Student: The target is a DUF6922 domain-containing protein from Bacteroidota, possibly just one domain of it: MFWDQRYDDIDWTNGYRSIIARVIERGNQEDWEEMLHFYGRPKVVNALKNEIKYLPDYAIEDVCSYFNLRKEQLLCYNRKQLRKGHWI

The starting nanobody, numbered sequentially, is: QVQLQESGGGLVQAGGSLRLSCAASGSISSIYAMGWYRQAPGKEREFVAAINFTGRTDYADSVKGRFTISRDNAKNTVYLQMNSLKPEDTAVYYCAVALDYTLGYAYWGQGTQVTVSS

Modelled complex:
Amino acid sequence: MFWDQRYDDIDWTNGYRSIIARVIERGNQEDWEEMLHFYGRPKVVNALKNEIKYLPDYAIEDVCSYFNLRKEQLLCYNRKQLRKGHWI
Amino acid sequence: QVQLQESGGGLVQAGGSLRLSCAASGSISSIYAMGWYRQAPGKEREFVAAINFTGRTDYADSVKGRFTISRDNAKNTVYLQMNSLKPEDTAVYYCAVALDYTLGYAYWGQGTQVTVSS
């Protein structure tokens, strides 16, 4: 029991962020609804804003449209701008 | 497993407007995107507009600023508002459904005729 919890913690270290990013990138409407049901909207939105480091451009647009966010609120977008040298 | 019903086509004078509708039924939870294509006689079928389940839209350059695609999620229906119509917009308009982000359109409507007279 005790060892099972520790292995479960290891298995979950970046699991939710990777799962959320995969669903955003490749999921249909049903997959997004299941993600939101499982994790809750606040956790998903926080991961998009502060934790998920990469999404393709089309997925950034999907996130912004679906959640009514601006691109500048997303970590992955801000990271892309820094790599292009557009930040001051 | 998705059925599409198009409506709203017809005859209109240049400069006029039409609104096309495409209602989806069946396995609609799996729909990623819905869109419109058109085919004029003797020409290849061409993309017009699409909207996905998140509300992201895309348009062909030839219709930007004149056509607007929208979706009523409660009815699983997409609309194409066509304003400032030109004779060059004359075609059969087909509704299509994609089931995933790769936009491989798996289901097509039977088409609705739009005719724009001078």

All structures and binding changes here are computed predictions, not laboratory measurements.

What does S30F+F53V+Y101R do?

Tutor: Binder S30 grazes target N28, binder F53 packs against target N28, Q29 and W32, and binder Y101 rests on target R26. The combination is predicted to be very harmful, leaving no reliable pose. Valine may cover too little surface, and arginine may repel R26, but neither effect is isolated.

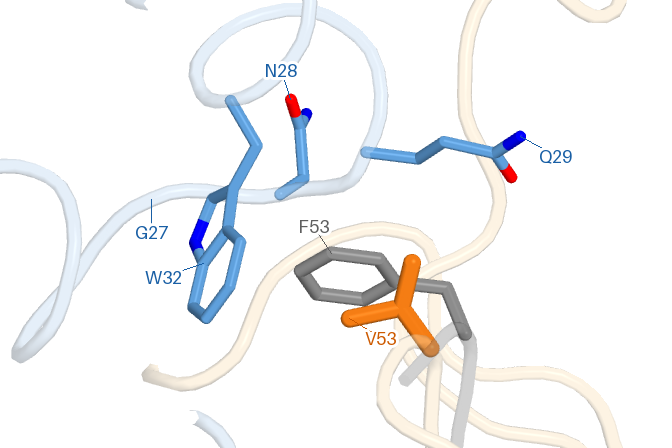
F53V overlaid on the parent pose near target G27, N28, Q29 and W32, with the old side chain gray, the new orange and the target blue. Throughout, dashed lines are the polar contacts of just the one model drawn; a bond that most other predictions lack is treated as absent in the text.

Student: And S30E+R56E?

Tutor: Besides S30's light contact, this replaces binder R56, which lies against target Y58, E61 and D62 and forms a salt bridge with D62. The design comes out far behind in the prediction, with no dependable placement. Glutamate beside two target acids probably invites repulsion, though S30E may contribute.

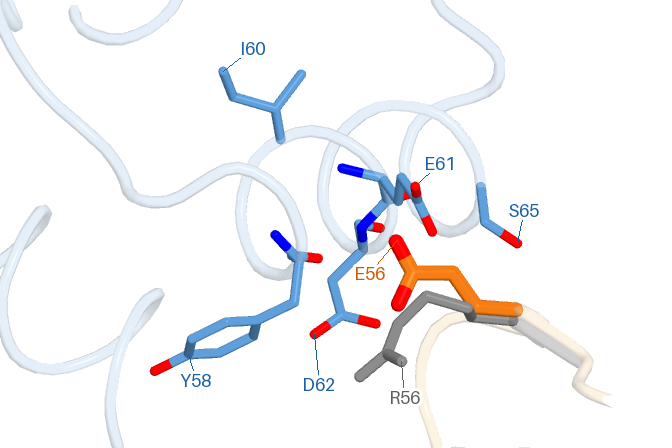
R56E overlaid near target Y58, I60, E61, D62 and S65.

Student: What about S29G+Y32L in CDR1?

Tutor: Binder S29 brushes target Q29 and E30, while binder Y32 skims target G27, N28 and D62. The pair is predicted to be strongly harmful, and the pose becomes uncertain. Such faint contacts hardly explain that; perhaps these residues support the loop's shape.

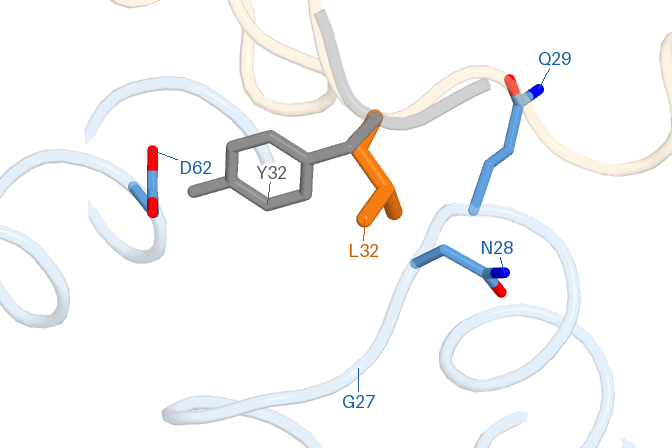
Y32L overlaid near target G27, N28, Q29 and D62.

Student: How does F53L+T54E+R56I fare?

Tutor: It replaces the binder's F53 ring, its R56 salt bridge, and T54, which nestles against target W32, D62 and Y66 and hydrogen-bonds to D62 and, through backbone, S65. It falls far behind in the prediction, without a credible pose. Removing a positive charge while adding a negative one near D62 is a plausible cause.

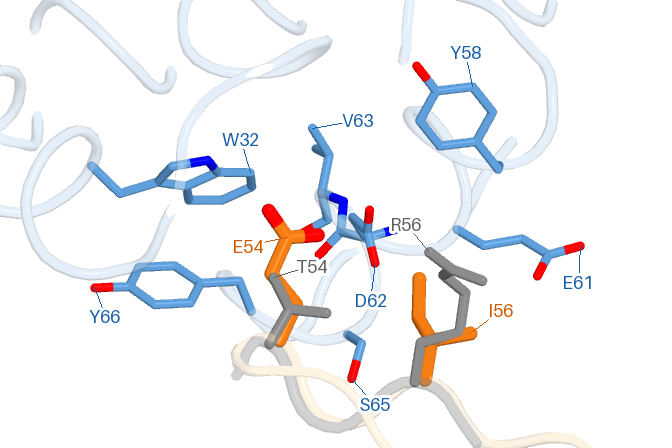
R56I and T54E overlaid near target W32, Y58, E61, D62, V63, S65 and Y66.

Student: What happens with Y101D alone?

Tutor: Binder Y101, in CDR3, packs against target R26. This substitution is predicted to be severely harmful, and no convincing complex forms. Aspartate could in principle pair with arginine, but the tyrosine's broad face and longer reach seem to matter more.

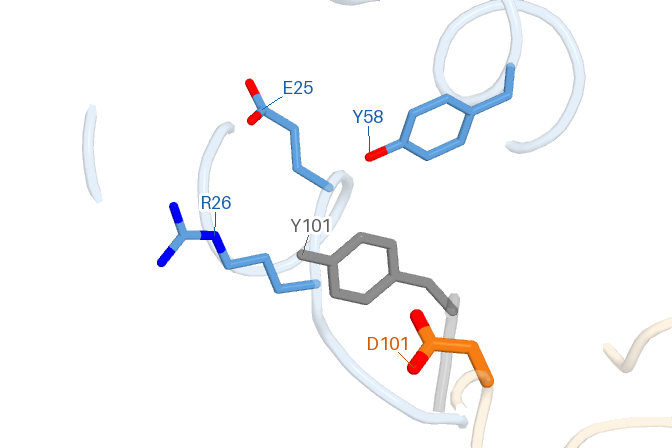
Y101D with target E25, R26 and Y58.

Student: And S29D+N52L+F53H?

Tutor: Binder S29 sits lightly by target Q29 and E30, N52 hydrogen-bonds to target D62, and F53 covers the target's W32 patch. The prediction puts this design far behind, with its placement unresolved. Leucine cannot hydrogen-bond to D62, and histidine is more polar than phenylalanine; either could matter, as could the added acid.

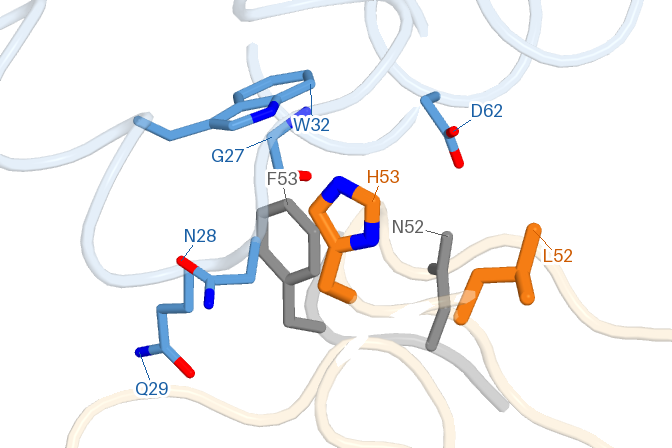
F53H and N52L overlaid near target G27, N28, Q29, W32 and D62.

Student: What does N52H do?

Tutor: It replaces the CDR2 asparagine that hydrogen-bonds to target D62. This is predicted to be helpful, and the design becomes the parent sequence. H52 only grazes D62, while binder R56 gains a backbone hydrogen bond with target S65, and binder D58 nears the like-charged target E61. The loop may settle differently, but these contacts do not clearly explain the gain.

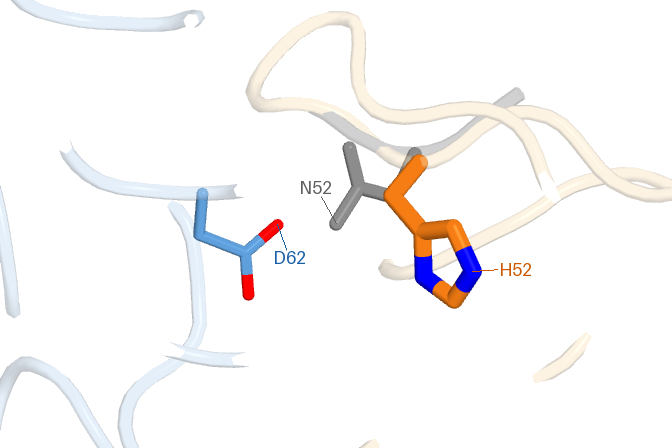
N52H with target D62.

Student: What about T54S+G55E?

Tutor: Binder T54 fits against target W32, D62 and Y66, and G55 just reaches target S65. The pair is predicted to be highly harmful, with no trustworthy pose. Serine keeps the hydroxyl but loses a methyl that probably helps packing, and glutamate adds charge near an acidic surface.

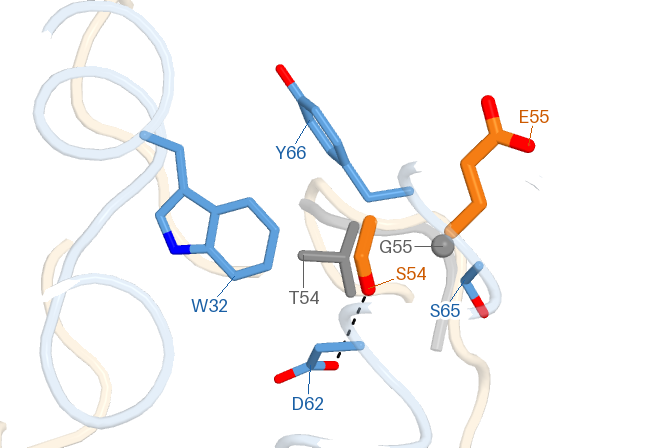
T54S and G55E with target W32, D62, S65 and Y66.

Student: How does R56H fare?

Tutor: Binder R56 now contacts target Y58, E61, D62 and S65, including the D62 salt bridge. The substitution is predicted to be harmless, scarcely changing anything overall, and the parent sequence stays. H56 packs only against E61, and binder T54 loses its S65 bond. However, binder Y32 and H52 gain hydrogen bonds to D62, and binder D58 no longer crowds E61, which may compensate.

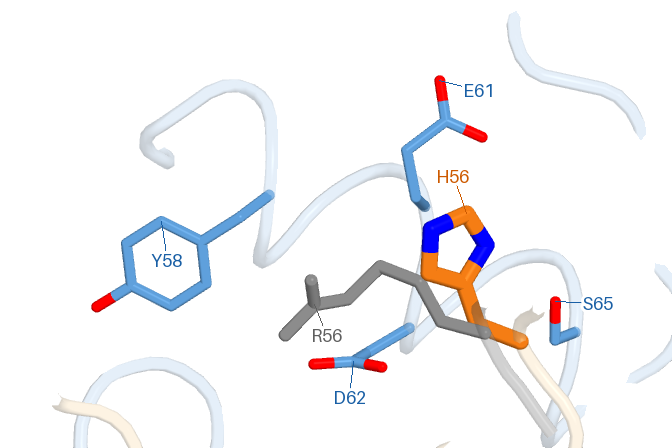
R56H with target Y58, E61, D62 and S65.

Student: And M34V+G55A?

Tutor: Binder M34 has no consistent target contact, and G55 brushes target S65. This design comes out ahead in the prediction, so both substitutions enter the parent sequence. V34 stays off the target and A55 still brushes S65, while binder T54 and R56 lose their backbone bonds to S65. The contacts offer no clear reason, though better loop support is possible.

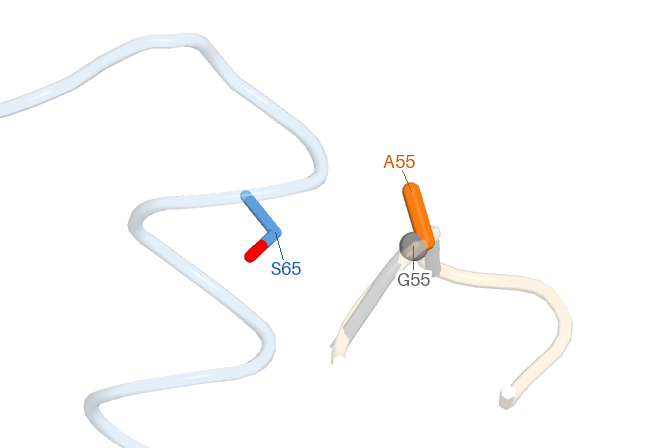
G55A with target S65.

Student: What does R56H do in this parent sequence?

Tutor: Here binder R56 hydrogen-bonds to the target's Y58 backbone, packs against E61 and D62, and salt-bridges D62. The substitution is predicted to be very harmful. H56 touches E61 and makes a backbone hydrogen bond with S65, and binder Y32 and H52 again bond to D62. Similar contacts accompanied a neutral result earlier, so they do not explain the drop; the effect apparently depends on the surrounding sequence.

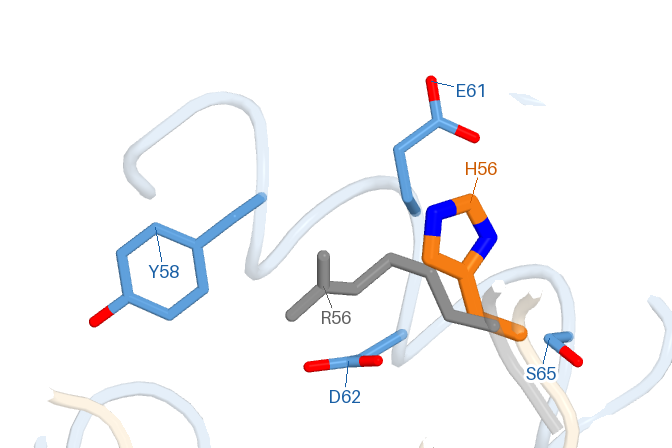
R56H with target Y58, E61, D62 and S65.

Student: What about F53D+R56Y?

Tutor: Binder F53 lies against target N28, Q29 and W32, and R56 pairs with target D62. The design lands far behind in the prediction and lacks a settled pose. It gives up both aromatic packing at W32 and a positive partner for D62, and either loss could be responsible.

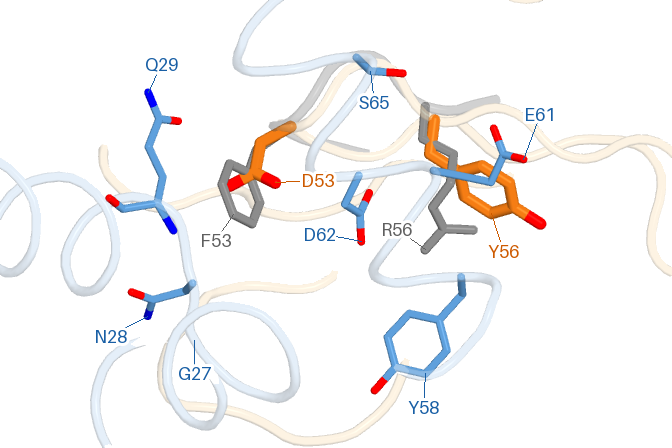
R56Y and F53D overlaid near target G27, N28, Q29, Y58, E61, D62 and S65.

Student: And H52K+R56H+A106P?

Tutor: Binder H52 grazes target D62, R56 supplies the salt bridge to it, and A106 in CDR3 makes no lasting contact. Together these are predicted to be helpful, and all three join the parent sequence. K52 packs against D62 and takes over the salt bridge, H56 rests on target E61, and P106 stays off the target. Lysine plausibly makes the arginine dispensable, though proline's share is unknown.

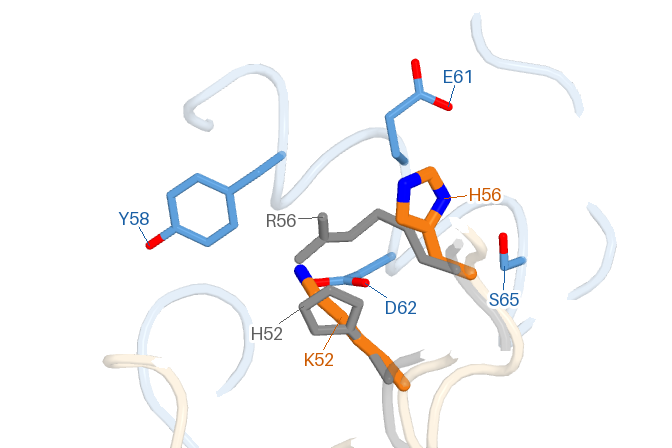
R56H and H52K with target Y58, E61, D62 and S65.

Student: How does S29D+T54I+Y101F fare?

Tutor: Binder S29 skims target E30, and Y101 leans on target R26. Binder T54 packs against target W32, D62 and Y66, hydrogen-bonding to D62 and, backbone to backbone, to Y66. The trio is predicted to be strongly harmful, yielding no reliable complex. Isoleucine cannot replace threonine's side-chain bond, but an acid near E30 or the missing tyrosine hydroxyl might also count.

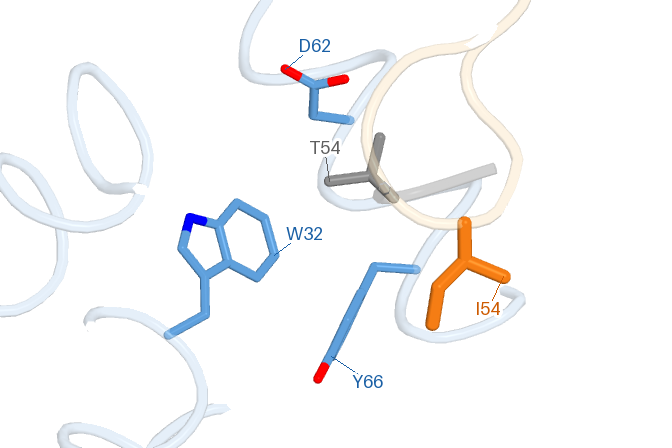
T54I overlaid near target W32, D62 and Y66.

Student: What about F53Y+T54H?

Tutor: Both binder residues press against target W32, with F53 also reaching N28 and Q29, and T54 bonding to D62 and Y66. In the prediction this design comes out far behind, its pose indeterminate. Both replacements are larger, so crowding is a reasonable guess.

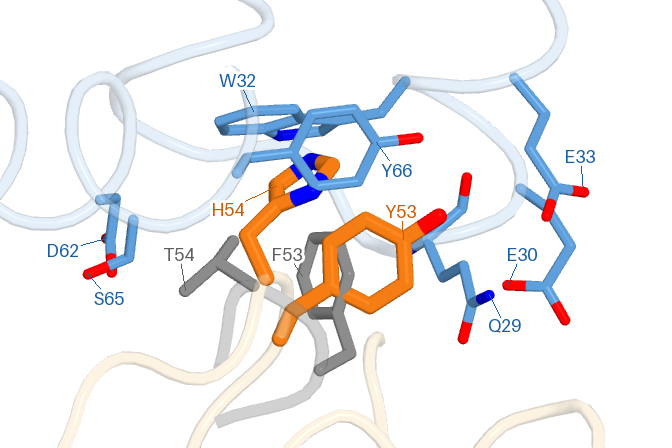
F53Y and T54H overlaid near target Q29, E30, W32, E33, D62, S65 and Y66.

Student: And T57I+G104S?

Tutor: Neither binder T57 in CDR2 nor G104 in CDR3 touches the target consistently. The pair comes out ahead in the prediction and is kept. The new residues make no steady contacts either, so any benefit is presumably indirect, perhaps through loop shape.

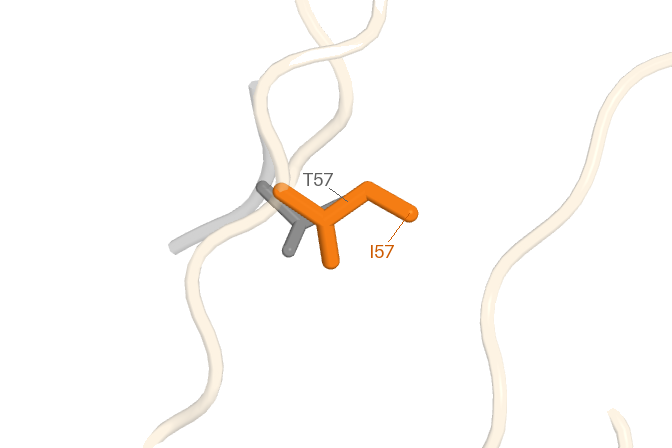
T57I, with no target residue close enough to draw.

Student: Which design is best overall?

Tutor: That one, carrying M34V+N52K+G55A+R56H+T57I+G104S+A106P. It comes out far ahead of the start in the prediction, with a confidently modelled interface: QVQLQESGGGLVQAGGSLRLSCAASGSISSIYAVGWYRQAPGKEREFVAAIKFTAHIDYADSVKGRFTISRDNAKNTVYLQMNSLKPEDTAVYYCAVALDYTLSYPYWGQGTQVTVSS

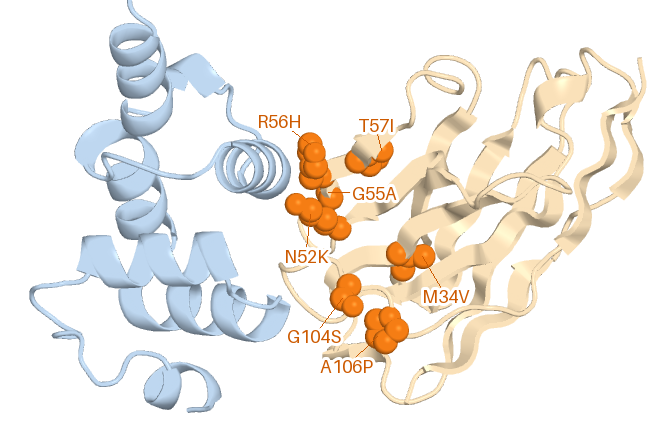
The final complex, with the target pale blue, the binder pale orange and side chains that differ from the start as orange spheres.

Student: What does this target want from a binder?

Tutor: The predictions favor a positive partner for target D62, supplied here by binder K52, with H56 against target E61. They favor phenylalanine at binder 53, covering target N28, Q29 and W32, and threonine at 54, small enough to fit by W32 and Y66 while hydrogen-bonding to D62. Binder tyrosines at 32 and 101 complete the interface against target N28 and R26.

They disfavor aspartate at binder 101, and removing R56 can be costly without another positive partner for D62. Designs adding acids to CDR2 or replacing F53 or T54 all fare poorly, although each carries several substitutions, so individual blame remains an inference.